User: The target is an XRE family transcriptional regulator from Clostridia: MHDRLKELRKSAHLSQKSLGNLIGISQQVVSRIERDSSTMTREHLELYADFFNVTTDYILGRSKAKRNLEEQRVLLDKLQEKYNLVQIFDILKEDYQEIVWDLMDVMAAKMEKSDEKE

The starting design is a 68-residue minibinder: SEERERRKRQLRQVLYVLYKLRIRLEQGLEDERNPYAPFGTPEAIRALIDRIAEIIAPLEEELDRLEQ

How does it sit on the target?

Reply: All structures and binding changes here are computed predictions, not laboratory measurements. The binder's first helix lays Tyr16, Tyr19 and Ile23 across a hydrophobic patch around target Phe51. Beside them, binder Lys20 forms a salt bridge with target Asp50, while binder Arg22, Arg24 and Gln27 hydrogen-bond to the target's backbone. From the second helix, Glu67 reaches target Lys17 and Asn21.

User: What happens with lysine in place of the binder's Arg12?

Reply: Predicted binding is about the same, so arginine stays. On the first helix, Arg12 grazes target Asn21 and Leu22. Lysine keeps the charge and settles against Asn21 in a shifted pose.

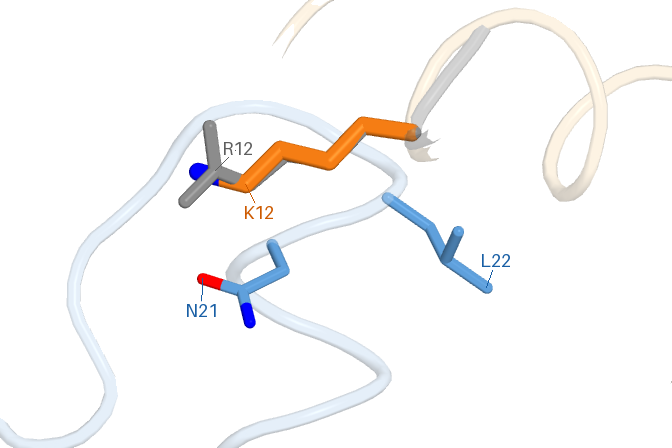
Lysine in place of Arg12 near target Asn21 and Leu22, with the old side chain gray, the new one orange and target residues blue. The close-ups each come from a single predicted structure, whose polar contacts are dashed; some don't hold up in repeat predictions, and the text doesn't count them.

User: And glutamine in place of Glu67?

Reply: This replacement is predicted to be harmless, but is not kept. The salt bridge to target Lys17 and hydrogen bond to target Asn21 fade to glancing contacts, suggesting that they contribute little.

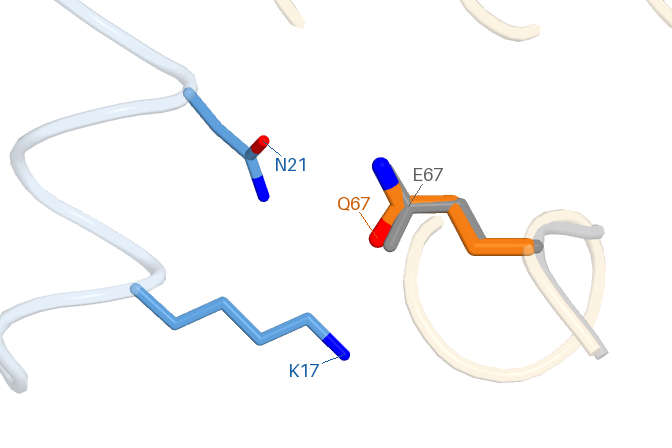
Glutamine in place of Glu67, near target Lys17 and Asn21.

User: What about threonine in place of Gln27, asparagine in place of Phe39 and methionine in place of Glu54?

Reply: The modelled interaction gets weaker, and the set is dropped. Thr27 still rests on target Arg67 but lacks glutamine's hydrogen bonds to target Phe52 and Asn53. The binder's loop residue 39 and second-helix residue 54 gain only faint contacts. The pose also moves, and no single replacement can be blamed.

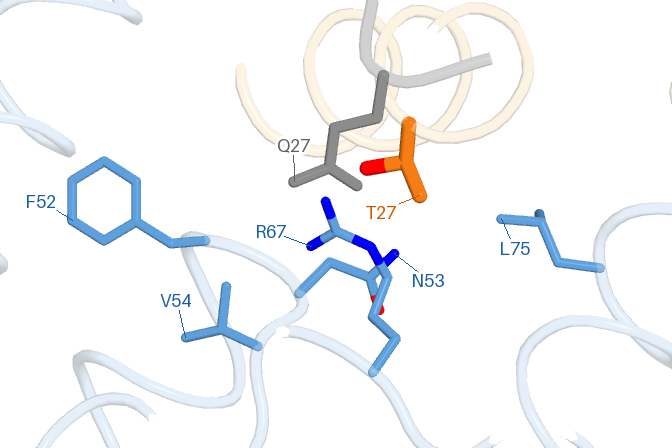
Threonine in place of Gln27, near target Phe52, Asn53 and Arg67.

User: How does isoleucine in place of Arg12 fare?

Reply: It is predicted to bind more tightly, giving the best design so far. Ile12 lies against target Asn21 and Leu22, which arginine only brushed. A branched hydrocarbon probably suits that leucine better than charged arginine or lysine does.

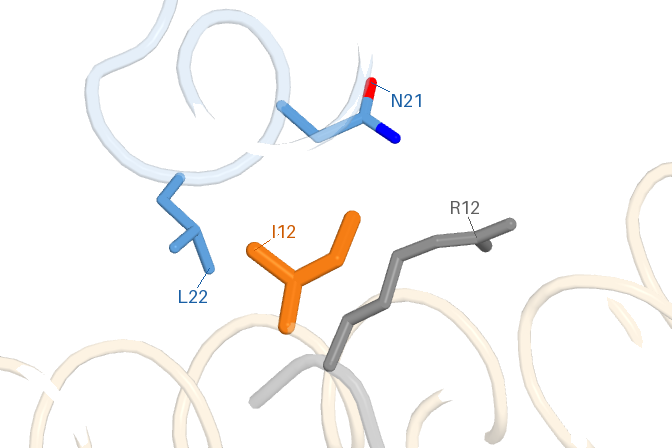
Isoleucine in place of Arg12, near target Asn21 and Leu22.

User: What does glutamate in place of Lys20 do?

Reply: Predicted binding becomes far weaker, so lysine stays. Lys20 pairs with target Asp50 and leans on target Phe51. The variant cannot be placed reliably, but repulsion between glutamate and Asp50 is a plausible cause.

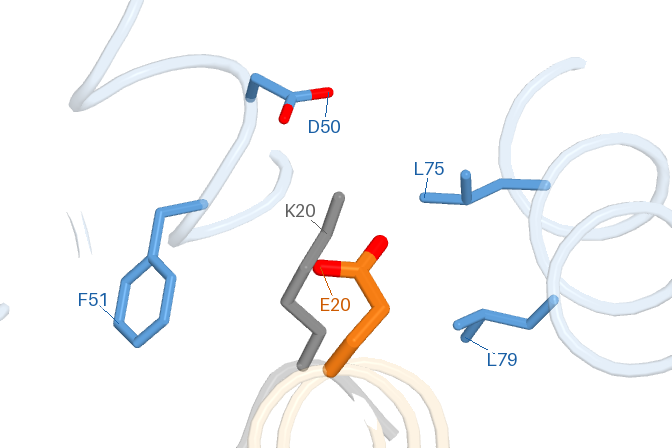
Glutamate in place of Lys20, overlaid on the earlier pose near target Asp50 and Phe51.

User: And leucine in place of Pro35?

Reply: The modelled interaction holds steady, and proline remains. This loop position trades a light touch on target Gln72 for packing against target Leu69, with no evident benefit.

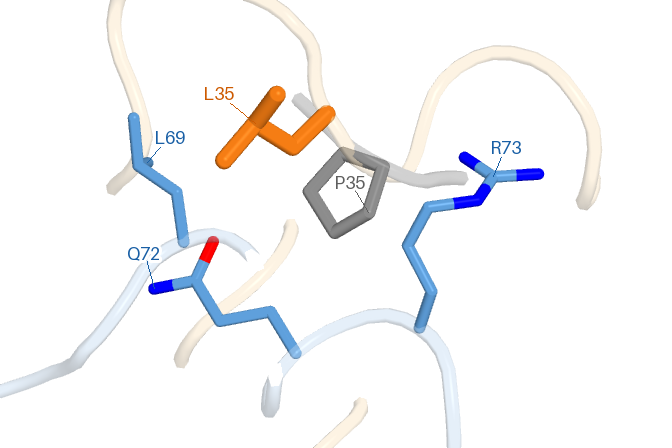
Leucine in place of Pro35, near target Leu69, Gln72 and Arg73.

User: What about asparagine in place of Gln27?

Reply: This is predicted to be helpful, and joins Ile12 in the best design so far. The shorter amide gives up target Asn53 but keeps the hydrogen bond to target Phe52's backbone and the contact with target Arg67. Binder Glu30 gains a salt bridge to target Lys66, so the shorter reach may let neighbors fit better.

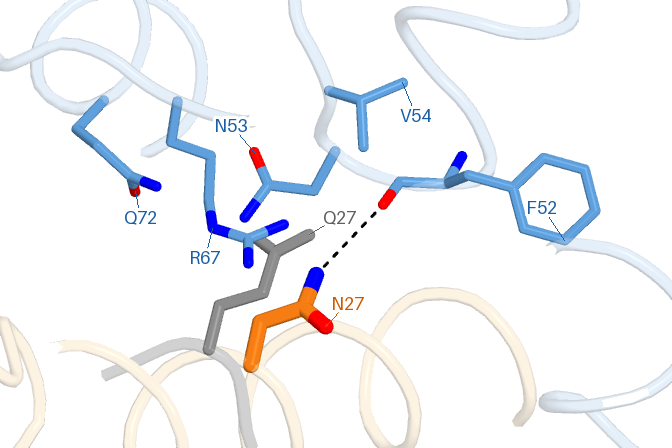
Asparagine in place of Gln27, near target Phe52, Asn53 and Arg67.

User: How about isoleucine in place of Val14?

Reply: It is level by the score and is not adopted. On the first helix, valine nestles against target Ile88 and Ile91, whereas isoleucine skims target Met107 in a shifted pose. The contacts do not explain why losing that packing costs nothing.

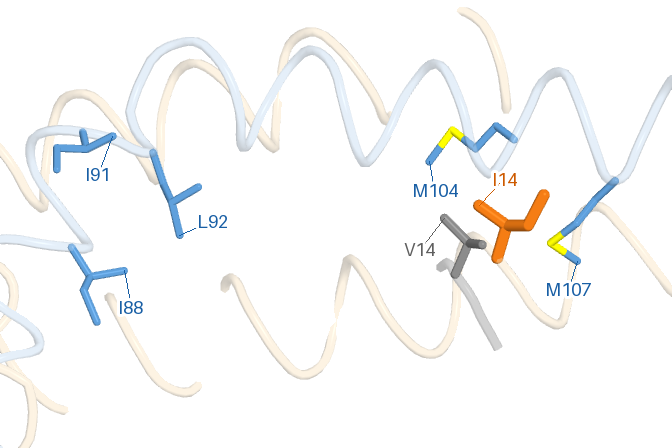
Isoleucine in place of Val14, with target Ile88, Ile91 and Met107.

User: And alanine in place of Gly40?

Reply: The variant is predicted to bind more weakly, so glycine stays. Neither residue makes lasting contact with the target, but neighboring Phe39 comes off target Val106 and Met107. Glycine may permit a loop shape that alanine resists.

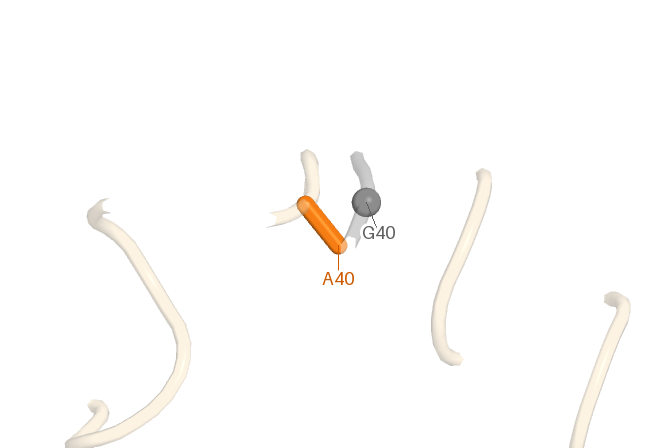
Alanine in place of Gly40, with no target residue close enough to draw.

User: What happens with valine in place of Phe39?

Reply: Predicted binding hardly changes, and phenylalanine is retained. Its ring lies against target Val106, Met107 and Lys110, while valine just reaches Lys110. That packing appears dispensable, so its loss alone probably does not explain the Gly40 trial.

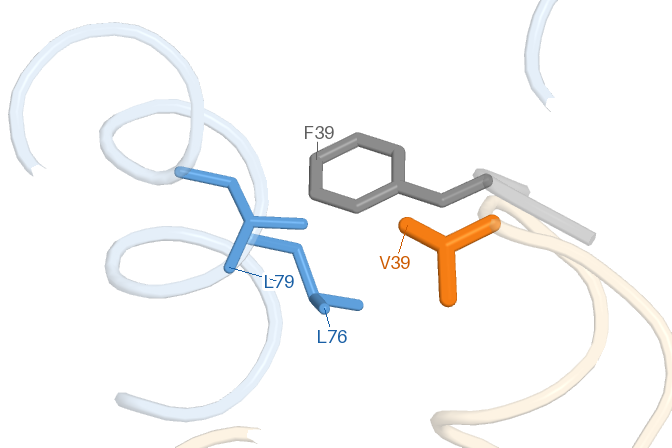
Valine in place of Phe39, with target Leu76 and Leu79.

User: What about glutamine in place of Lys20, alanine in place of Arg22 and leucine in place of Pro58?

Reply: Together they are predicted to be very harmful, and are discarded. Gln20 still meets target Phe51 but cannot form the salt bridge to target Asp50. Ala22 loses the hydrogen bond to target Ala12's backbone, and second-helix position 58 leaves target Tyr96 as the pose shifts. Losing the lysine's charge may matter, as with glutamate, but this trial does not isolate it.

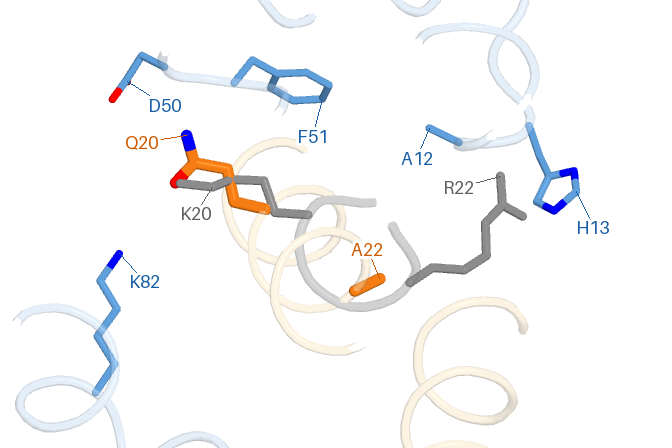
Glutamine in place of Lys20 and alanine in place of Arg22, with target Ala12, Asp50 and Phe51.

User: And glutamate in place of Asp31?

Reply: It is inferior by the score, so aspartate stays. In the loop, Asp31 both nestles against target Arg67 and pairs with its charge, while glutamate keeps only the salt bridge. The extra length may displace the binder, since the pose shifts and binder Asn27 loses its hydrogen bond to target Phe52.

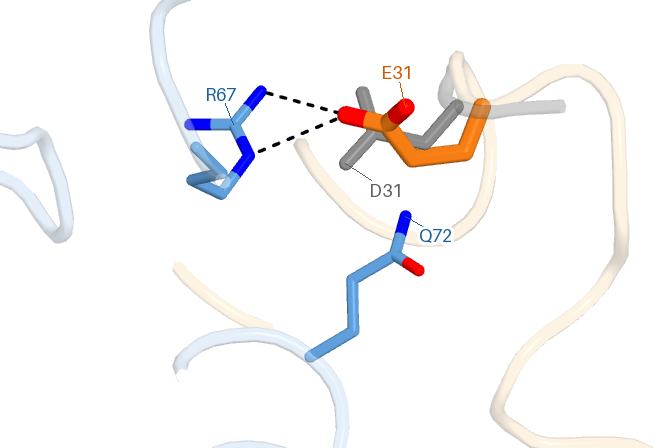
Glutamate in place of Asp31, near target Arg67 and Gln72.

User: How does methionine in place of Glu67 fare?

Reply: The modelled interaction is essentially unchanged, and glutamate remains. Methionine gives up the salt bridge to target Lys17 and only brushes target Asn21, again suggesting that this charge pair is optional.

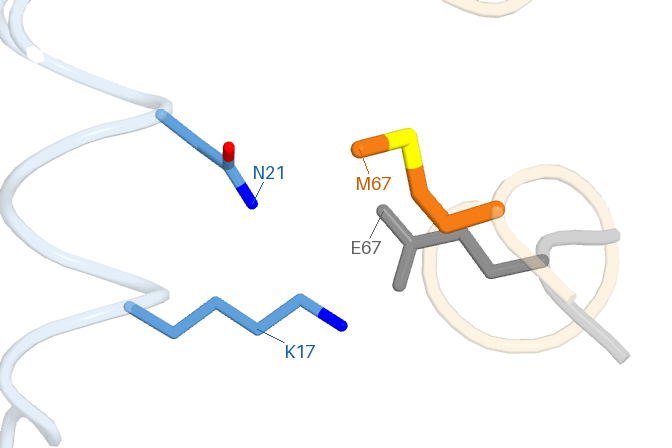
Methionine in place of Glu67, near target Lys17 and Asn21.

User: What does tryptophan in place of Asp31 do?

Reply: It is predicted to be harmful and is not kept. The bulky ring settles on target Leu69 and Gln72 in an altered pose, and the bridge to target Arg67 disappears. Taken with the glutamate trial, this suggests that the site suits a short acid.

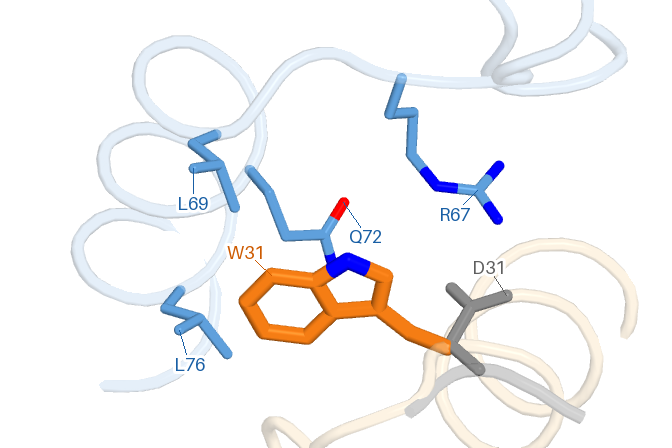
Tryptophan in place of Asp31, near target Arg67, Leu69 and Gln72.

User: What about glutamine in place of Leu21, leucine in place of Arg24 and arginine in place of Glu67?

Reply: The modelled interaction gets far weaker, and none is carried forward. The pose shifts, and first-helix position 21 loses its hydrophobic contact with target Leu103. Leu24 moves to target Leu75 and Leu76, forfeiting arginine's salt bridge to target Asp50 and hydrogen bonds to the backbone there. Arg67 brings a positive charge near target Lys17. Any of these could contribute.

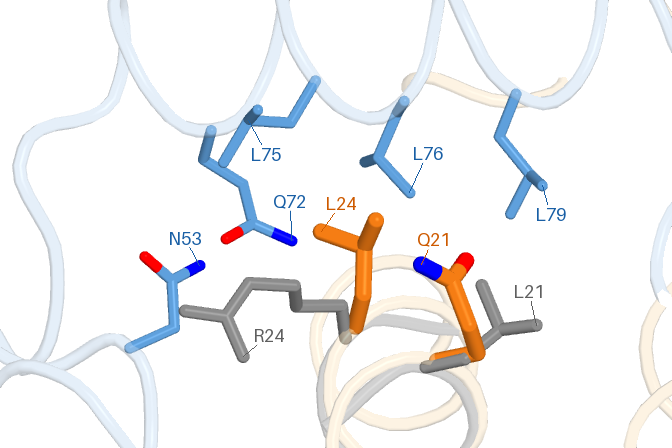
Leucine in place of Arg24 and glutamine in place of Leu21, with target Gln72, Leu75, Leu76 and Leu79.

User: And isoleucine in place of Val14, aspartate in place of Glu32 and proline in place of Arg33?

Reply: This combination is predicted to bind more tightly, and all three are kept. As the pose shifts, position 14 moves from target Ile88 and Ile91 to target Met104. Binder Leu18 joins it there, and binder Ile55 meets target Val100. In the loop, Asp32 and Pro33 only skim the target, much as Arg33 did. Proline might stiffen the loop in favor of this pose, but credit cannot be divided, and Ile14 alone made no predicted difference.

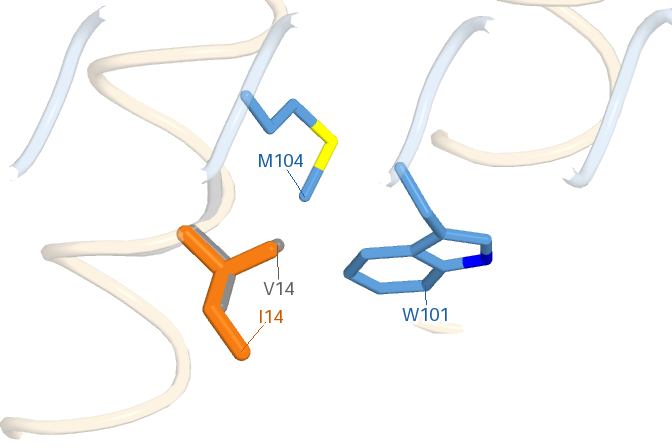
Isoleucine in place of Val14, near target Trp101 and Met104.

User: Which design is best overall?

Reply: The one carrying Ile12, Ile14, Asn27, Asp32 and Pro33 is far superior to the start by the score, and its interface is confidently predicted: SEERERRKRQLIQILYVLYKLRIRLENGLEDDPNPYAPFGTPEAIRALIDRIAEIIAPLEEELDRLEQ

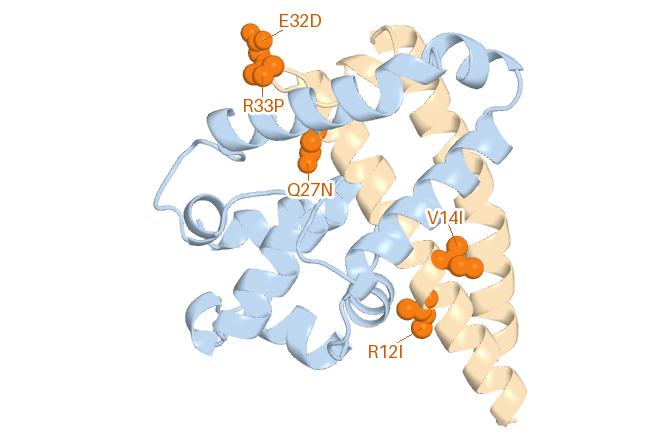
The final complex, with the target pale blue, the binder pale orange and side chains that differ from the start as orange spheres.

User: What does this target want from a binder?

Reply: The predictions favor a helix that covers the target's Leu22 and Phe51 patch with hydrophobic side chains: isoleucine at 12, alongside Tyr16, Tyr19 and Ile23, three residues that were never varied. They favor positive Lys20, and probably Arg24, facing target Asp50, with a short amide at 27 and a short acid at 31 beside target Arg67. Binder Ile14, Leu18 and Ile55 add nonpolar packing around target Val100 and Met104, though their separate contributions are unknown.

Binder positions 35, 39 and 67 tolerate the single replacements tried. The predictions argue against an acid at 20, a longer or bulkier residue at 31, and alanine in place of Gly40.